# Side-chain replacements in a minibinder against RuvC

The target was RuvC, the bacterial nuclease that cleaves Holliday junctions during DNA recombination. The site was a largely helical surface, together with an adjoining loop and a short stretch of loop and strand near the N-terminus.

Target sequence: MKILIGLDLATKLGISVFDITSEKLVFSDSVKLPKGDTQLRVLALYDYLKEMFNKYKPTEIAVEDVFLPAKTSPRTPIALGELRGIARLCAAQNNLPVFFYPARKVKMAITGFGNACKDDIVCWIQNEFKIKVKDDNEADAISIGYTHLLERRFLACVSGG

The starting design was a 94-residue minibinder that faced this site with its second and third helices.

Starting sequence: GREAAFDAFVARAQRLLDEAERHLRASPNSGSPAGLRSAFLLRRARRHLAAIRPRFEAQQRNAGDDDEQADARLQEMLDYNTRYFLGVYSVAMQ

Predicted starting complex, target first:
């Protein structure tokens, strides 16, 4: 069984778990990470990912990529880089590939358009997977995972396999 | 125009899905795991195609008078969605 974990690494952690072969959603959630204390936040993320990796035994990880213009405050990209670093560490400890997807690609995957609004994405996710999400972070994690499933299909088609 | 290009794309996507569905119905292996996956992907692709027209129409209403931008957005949509439907077709025809 091949398992995909999708991650939305933000102030609230979004997670999705997919069966890669069937493309069915197995689990999703959102989890608050500690605010204001970077050491507590990265520790909480590490512990949570270790627990999820032990539980689901993923074979691939998908994460939303962050692209920030050069004029943006360095505090935001540094904080996001720290969370991405923890996710990479957890994946490396388990010899797992990590794939990064920009938000525009995620929107294209869900709606066919790169400028889709959040409500369209949430509505699609809930109808397609027959679930009610807690919040936008859970929906984003599902969207990231779904994007990876589509990209896997494209790469298999191009490579001629 | 842009509407004509969009309509031509929809017609091509419909033909791909129709062909793939005919192939699946004629297959002795339609009940196998691969056949069930193909059926699942084709149903999802039909829903995706049905949703694209209202989204295209909404984008046309929200586009200003900038024809170059509207043409670029259309081409982006057509390129991505062509990959999508070809990917589903390729899986279903295997």
């Amino acid at each position: 069984m091949k398992i995909l974990i999708g991650l939305d690494l933000a102030t609230k952690l979004g997670i999705s778990v997919f069966d890669i072969t069937s493309e069915k959603l197995v689990f999703s959630d959102s989890v608050k990470l500690p605010k204001g204390d970077t050491q507590l936040r990265v520790l909480a993320l590490y512990d949570y990912l270790k627990e999820m990796f032990n539980k689901y035994k993923p074979t691939e990880i998908a994460v939303e990529d962050v692209f920030l213009p050069a004029k943006t405050s360095p505090r935001t990209p540094i904080a996001l880089g720290e969370l991405r670093g923890i996710a990479r560490l957890c994946a490396a400890q388990n010899n797992l590939p990590v794939f990064f997807y920009p938000a525009r690609k995620v929107k294209m995957a869900i709606t066919g358009f790169g400028n889709a609004c959040k409500d369209d994405i949430v509505c699609w996710i809930q109808n397609e997977f027959k679930i009610k999400v807690k919040d936008d972070n859970e929906a984003d994690a599902i969207s990231i995972g779904y994007t990876h499933l589509l990209e896997r299909r494209f790469l298999a088609c191009v490579s001629g396999g | 125009g842009r509407e004509a290009a969009f309509d031509a794309f929809v017609a091509r996507a419909q033909r791909l899905l129709d062909e793939a569905e005919r192939h699946l119905r004629a297959s002795p292996n339609s009940g196998s795991p691969a056949g069930l996956r193909s059926a699942f992907l084709l149903r999802r692709a039909r829903r995706h195609l049905a949703a694209i027209r209202p989204r295209f129409e909404a984008q046309q209403r929200n586009a200003g008078d900038d024809d170059e931008q509207a043409d670029a957005r259309l081409q982006e949509m057509l390129d991505y969605n062509t990959r999508y439907f070809l990917g589903v077709y390729s899986v279903a025809m295997q």

All structures were generated by modelling, and the effects on binding were computed from those models rather than measured. Each step applied one or more replacements to the current lead, meaning the best design up to that point, and was judged against it.

## Step 1: Arg55→Lys

Arg55→Lys, in binder helix 2, was predicted to weaken binding. The arginine had donated a hydrogen bond to the backbone of target Thr111 and rested against both Thr111 and Phe113. The lysine variant could not be placed reliably on the target, so its contacts were unknown. Since lysine retained the positive charge, the loss suggested a need for arginine's longer reach or its flat, hydrogen-bonding guanidinium group. The starting design remained the current lead.

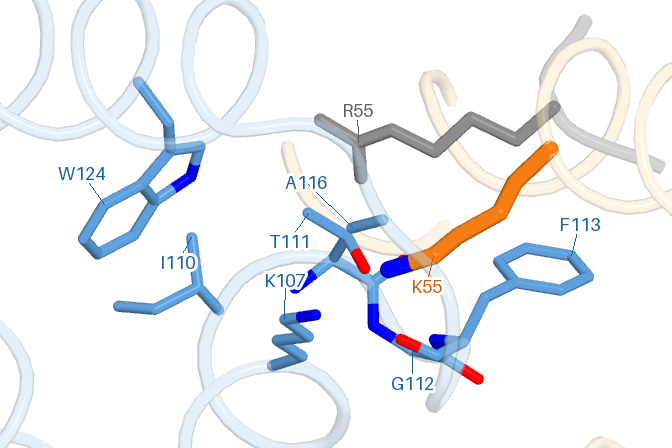
Arg55→Lys overlaid on the earlier pose, with the old side chain in gray, the new one in orange, and target residues including Thr111, Gly112 and Phe113 in blue. These views use one predicted model apiece and draw its polar contacts as dashes; a bond that most other predictions lack is treated as absent in the text.

## Step 2: Met77→Ser

Met77→Ser, in helix 3, was predicted to boost binding greatly. Methionine had simply lain against target Phe113. Serine kept that contact and added a hydrogen bond to the backbone of target Gly112, while binder Tyr80 gained contact with target Phe154.

Glycine has no side chain to shield its backbone, which makes it accessible to a short polar partner. Serine probably exploited that opening, and its smaller size may also have let helix 3 settle better against the target. This variant became the current lead.

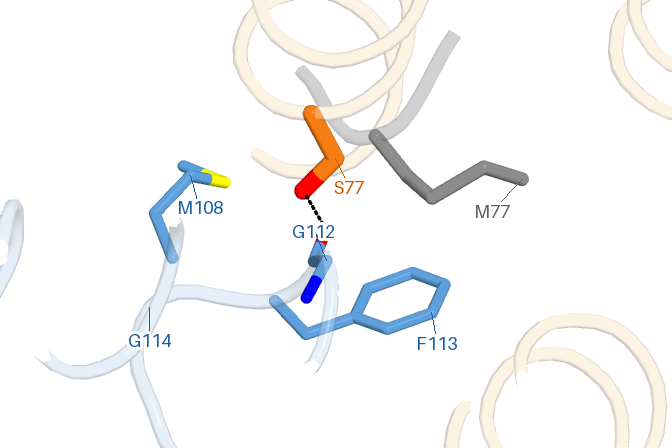
Met77→Ser beside target Met108, Gly112, Phe113 and Gly114.

## Step 3: Arg44→Tyr + Phe56→Ile

With Arg44→Tyr + Phe56→Ile, both in helix 2, predicted affinity was far lower. Arg44 had formed a salt bridge with target Glu128 and lain against Glu128 and Tyr146, whereas Phe56 had only grazed target Phe113. The modelling gave no dependable arrangement for the new complex. A neutral tyrosine could not have replaced the salt bridge, making it the likelier cause, but neither replacement was tested alone. Both were dropped.

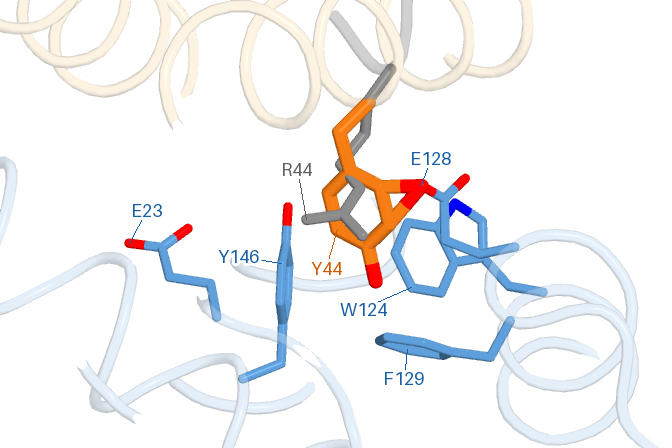
Arg44→Tyr with target Glu23, Trp124, Glu128, Phe129 and Tyr146.

## Step 4: Arg47→Lys + Ser77→Tyr

Arg47→Lys + Ser77→Tyr scored far below the current lead. Arg47, in helix 2, had paired with the carboxylate of target Glu128, and Ser77 had bonded to the Gly112 backbone next to Phe113. How the variant would sit on the target was uncertain. Lysine could in principle still form a salt bridge, whereas a tyrosine ring would be hard to fit where serine had been and would hold its hydroxyl much farther out. Crowding at position 77 was therefore plausible, although the paired edit could not establish it. Neither change was kept.

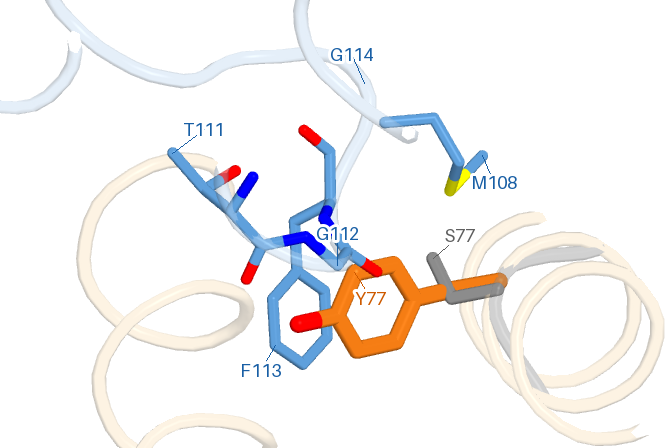
Ser77→Tyr superimposed on the earlier pose, near target Met108, Thr111, Gly112 and Phe113.

## Step 5: Ser77→Val

Ser77→Val was predicted to diminish binding. Valine still touched target Phe113 but had no hydroxyl with which to bond to Gly112. Elsewhere, binder Ser90 gained contact with target Cys157, and binder Arg44 came close to the similarly charged target Arg153. The missing hydrogen bond was the most direct explanation, though valine's branched shape or the charge repulsion may have contributed. Ser77 stayed.

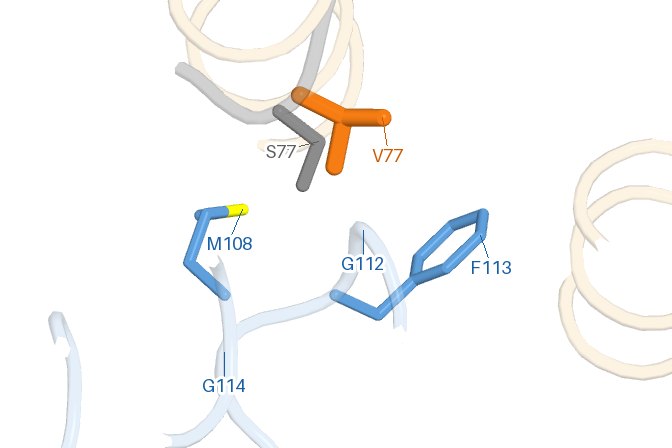
Ser77→Val alongside target Met108, Gly112, Phe113 and Gly114.

## Step 6: Gln59→Leu

Gln59→Leu, in helix 2, was predicted to impair binding severely. In the current lead, glutamine lay against target Phe113 and formed a hydrogen bond with target Asn115. Leucine lost the bond and made only glancing contact with the ring, and binder Arg44 again approached target Arg153. A more hydrophobic residue thus did not pack better against the aromatic neighbour. Glutamine's reach and polar tip appeared to suit this loop, and it was retained.

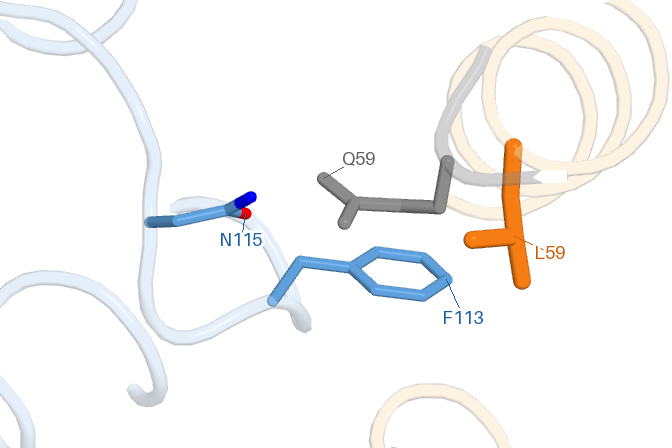
Gln59→Leu with target Phe113 and Asn115.

## Step 7: Leu86→Met

Leu86→Met, in helix 3, left predicted affinity about the same. Leucine had only brushed target Cys157, and methionine made no consistent contact with the target. The position seemed too peripheral for an exchange between similar hydrophobic residues to matter. The current lead kept Leu86.

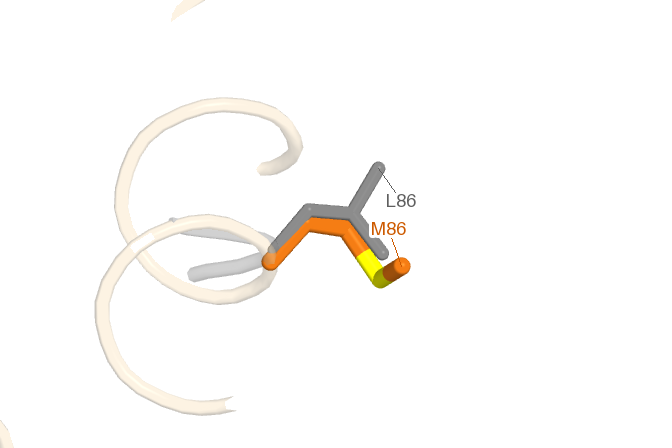
Leu86→Met, with no target residue near enough to be shown.

## Step 8: Asn62→Asp + Ser77→Met

Predicted affinity was much lower after Asn62→Asp + Ser77→Met. Position 62, in helix 2, had no persistent target contact as either residue. Methionine at 77 still met target Phe113 but gave up the hydrogen bond to Gly112. Because this reversed the replacement isolated in step 2, it probably accounted for much of the loss, although an effect of the added negative charge could not be excluded. The pair was set aside.

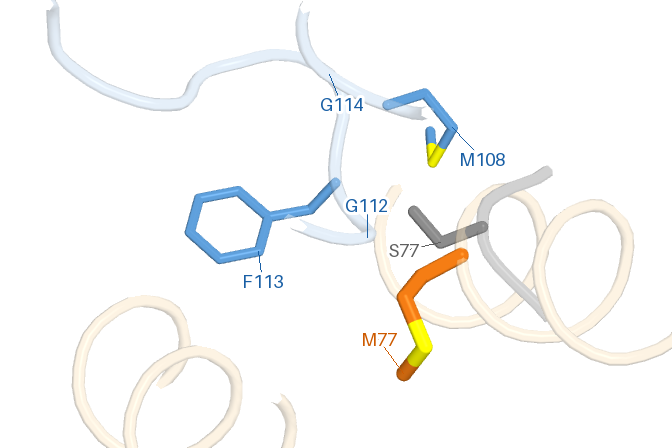
Ser77→Met next to target Met108, Gly112, Phe113 and Gly114.

## Step 9: Ser90→Val

Ser90→Val, in helix 3, scored about level with the current lead. Valine turned a marginal contact with target Cys157 into fuller packing, a chemically reasonable match between nonpolar side chains. That brought no evident advantage, suggesting that this edge of the site had little to offer. The replacement was not carried forward.

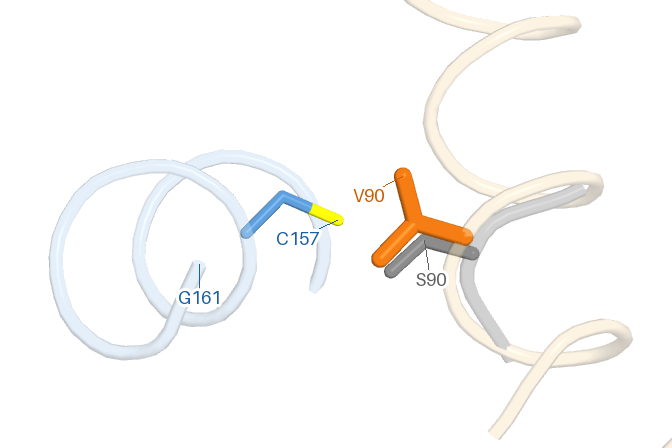
Ser90→Val with target Cys157 and Gly161.

## Step 10: Tyr84→Trp

Tyr84→Trp, in helix 3, was predicted to weaken binding sharply. Both rings rested on target Leu150, so the contacts alone did not explain the result. One possibility was that the larger indole fitted poorly between the binder and target helices. Tyr84 remained in place.

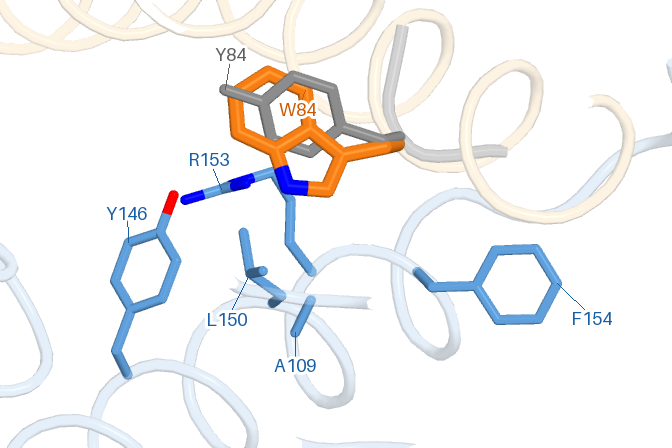
Tyr84→Trp among target Ala109, Tyr146, Leu150, Arg153 and Phe154.

## Step 11: Arg55→Ser

Arg55→Ser scored below the current lead. Serine maintained contact with target Phe113 but lost both the packing against Thr111 and the hydrogen bond to its backbone. The surroundings of Phe113 also changed, as binder Phe56 and Leu74 gained contact with it and binder Ile52 lost contact. Together with the lysine result, this supported the inference that arginine's length and head group suited the span between Thr111 and Phe113. Arg55 was kept.

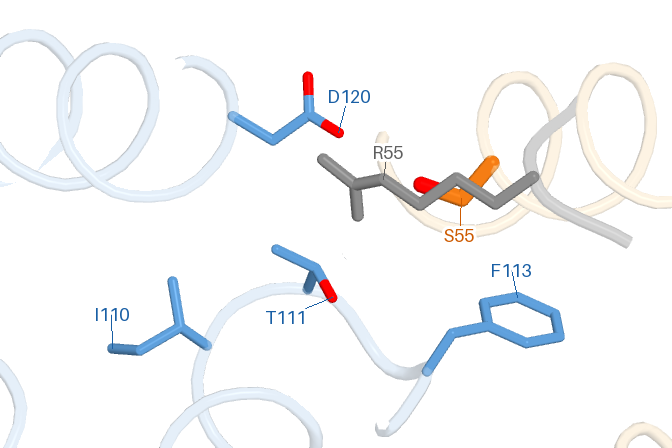
Arg55→Ser with target Ile110, Thr111, Phe113 and Asp120.

## Step 12: Ile52→Leu

Ile52→Leu, in helix 2, was predicted to strengthen binding. Each isomer made hydrophobic contact with target Phe113, and no new interaction accounted for the gain. Leucine branches farther from the backbone and generally favors helices more than isoleucine does, so a better fit to the ring or a steadier helix may have been responsible. The variant, carrying Leu52 and Ser77, became the current lead.

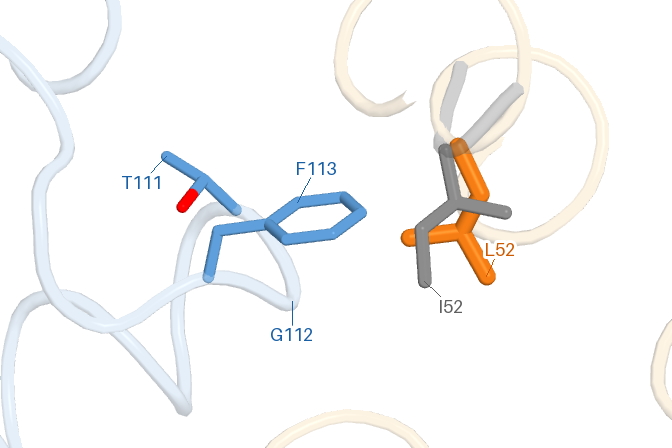
Ile52→Leu beside target Thr111, Gly112 and Phe113.

## Step 13: Glu76→Tyr

Glu76→Tyr, in helix 3, was predicted to diminish binding by a wide margin. Glutamate had formed a salt bridge with target Arg104 while lying against Met108. No trustworthy bound structure emerged for the tyrosine variant. Removing the charge partner of Arg104 and introducing a bulky ring were both plausible causes. The current lead retained Glu76.

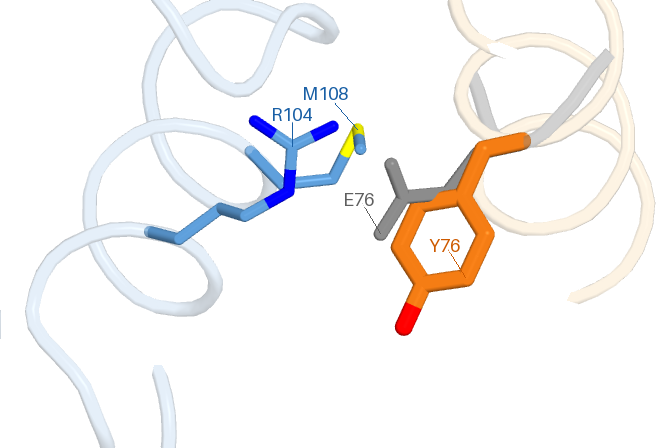
Glu76→Tyr overlaid on the earlier pose, with target Arg104 and Met108.

## Step 14: His48→Leu

With His48→Leu, in helix 2, predicted affinity was lower. Histidine had lightly touched target Ala109, Ile110, Thr111 and Gly112, whereas leucine skimmed only Ile110 and Thr111. Such faint contacts gave no firm explanation, though a flat, polar imidazole may have been a better neighbour for backbone groups where the target helix turned into the loop. His48 was left unchanged.

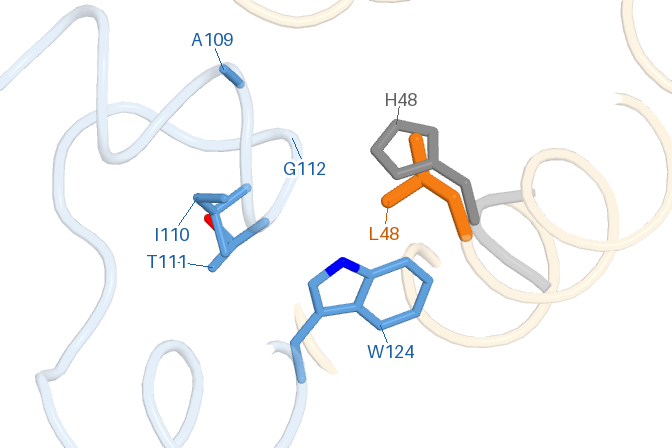
His48→Leu near target Ala109, Ile110, Thr111, Gly112 and Trp124.

## Step 15: Arg37→Leu + Gly87→Ser

Arg37→Leu + Gly87→Ser was predicted to improve binding. Arg37, in helix 2, had made a hydrogen bond to the backbone of target Thr21 and a salt bridge with Glu23, but had also sat near the positive charge of target Arg153. Leucine exchanged all of this for packing against target Ser22, and a salt bridge between binder Arg44 and target Glu23 disappeared as well. In helix 3, Gly87 had scarcely reached target Arg153 and Cys157. Serine formed a hydrogen bond with Arg153 and nestled against both it and Phe154.

Relief of repulsion, the new serine contacts, or both may have outweighed the lost polar interactions, but their contributions could not be separated. Both replacements entered the current lead.

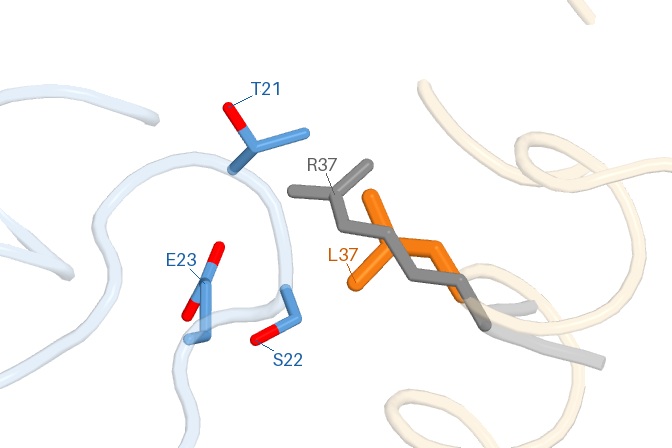
Arg37→Leu with target Thr21, Ser22 and Glu23.

## Step 16: Tyr84→Met

Tyr84→Met made essentially no difference to predicted binding. Tyrosine by then contacted target Leu150 and Phe154, and methionine did the same. Binder Tyr80 additionally gained contact with target Leu150 and a hydrogen bond to Glu151, which may have offset any loss. Read alongside the tryptophan result, this suggested that position 84 needed hydrophobic packing within a size limit, but not necessarily a ring. Tyr84 was retained.

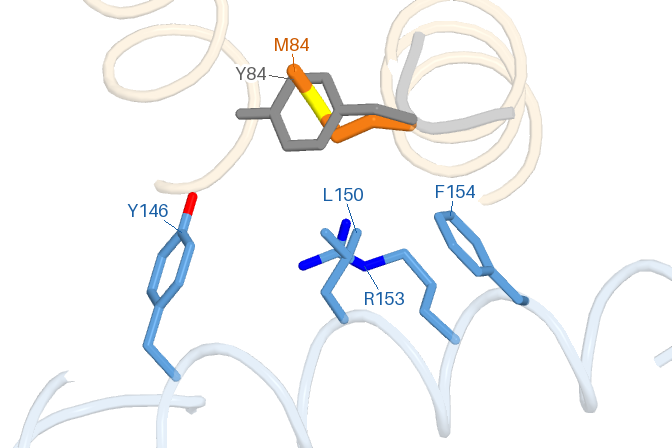
Tyr84→Met among target Tyr146, Leu150, Arg153 and Phe154.

## Step 17: Phe40→Leu

Phe40→Leu, in helix 2, scored roughly on a par with the current lead. Phenylalanine had lain across target Glu23 and Lys24, while leucine made only faint contact with Ser22, Glu23 and Glu128. Aromatic packing on this polar stretch apparently contributed little. The replacement was not adopted.

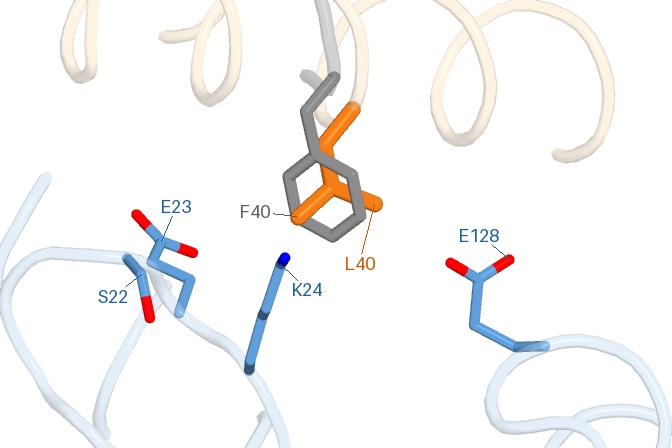
Phe40→Leu with target Ser22, Glu23, Lys24 and Glu128.

## The resulting design

The best design overall was the one from step 15, which differed from the start by Arg37→Leu + Ile52→Leu + Met77→Ser + Gly87→Ser. It scored far above the starting design, and its interface was modelled with confidence.

Final sequence: GREAAFDAFVARAQRLLDEAERHLRASPNSGSPAGLLSAFLLRRARRHLAALRPRFEAQQRNAGDDDEQADARLQESLDYNTRYFLSVYSVAMQ

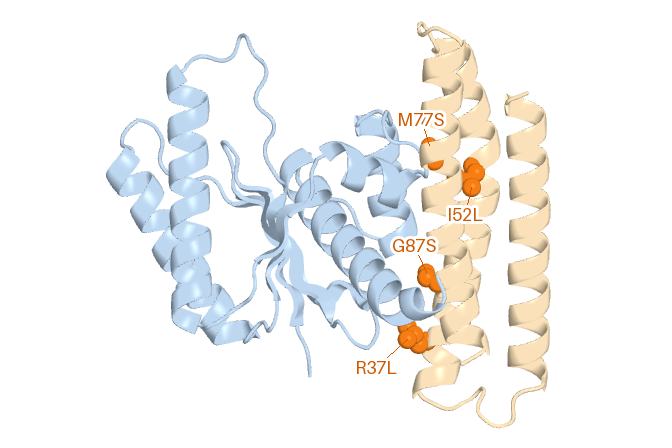
The whole final complex, with the target in pale blue, the binder in pale orange, and side chains that differ from the start as orange spheres.

## What the predictions favored against RuvC

The predictions favored a binder that surrounded target Phe113 while forming hydrogen bonds to the neighbouring backbone. At binder position 77, a small hydroxyl-bearing serine reached Gly112 and outranked both valine and methionine. Position 55 did better with arginine, bonded to Thr111, than with lysine or serine. Glutamine at 59 and leucine at 52 completed the preferred packing around the ring, and histidine was preferred to leucine at 48. Binder Asn81 also bonded to Gly112, though it was never varied.

Around this loop, the favored designs matched the target's charges, with binder Glu76 opposite Arg104 and binder Arg44 and Arg47 opposite Glu128. The evidence for those arginines came only from paired replacements. Along the target helix bearing Leu150, Arg153 and Phe154, binder Leu41, Tyr80, Arg83 and Val91 supplied packing, and position 84 accepted tyrosine or methionine. Neutral Leu37 and hydrogen-bonding Ser87 were favored as a pair, while the replacements tried at 40, 86 and 90 made little difference.

The changes to avoid, according to the predictions, were bulky or nonpolar residues at 77, tryptophan at 84, leucine at 48 or 59, a shorter side chain at 55, and removal of the charges facing target Arg104 and, less certainly, Glu128.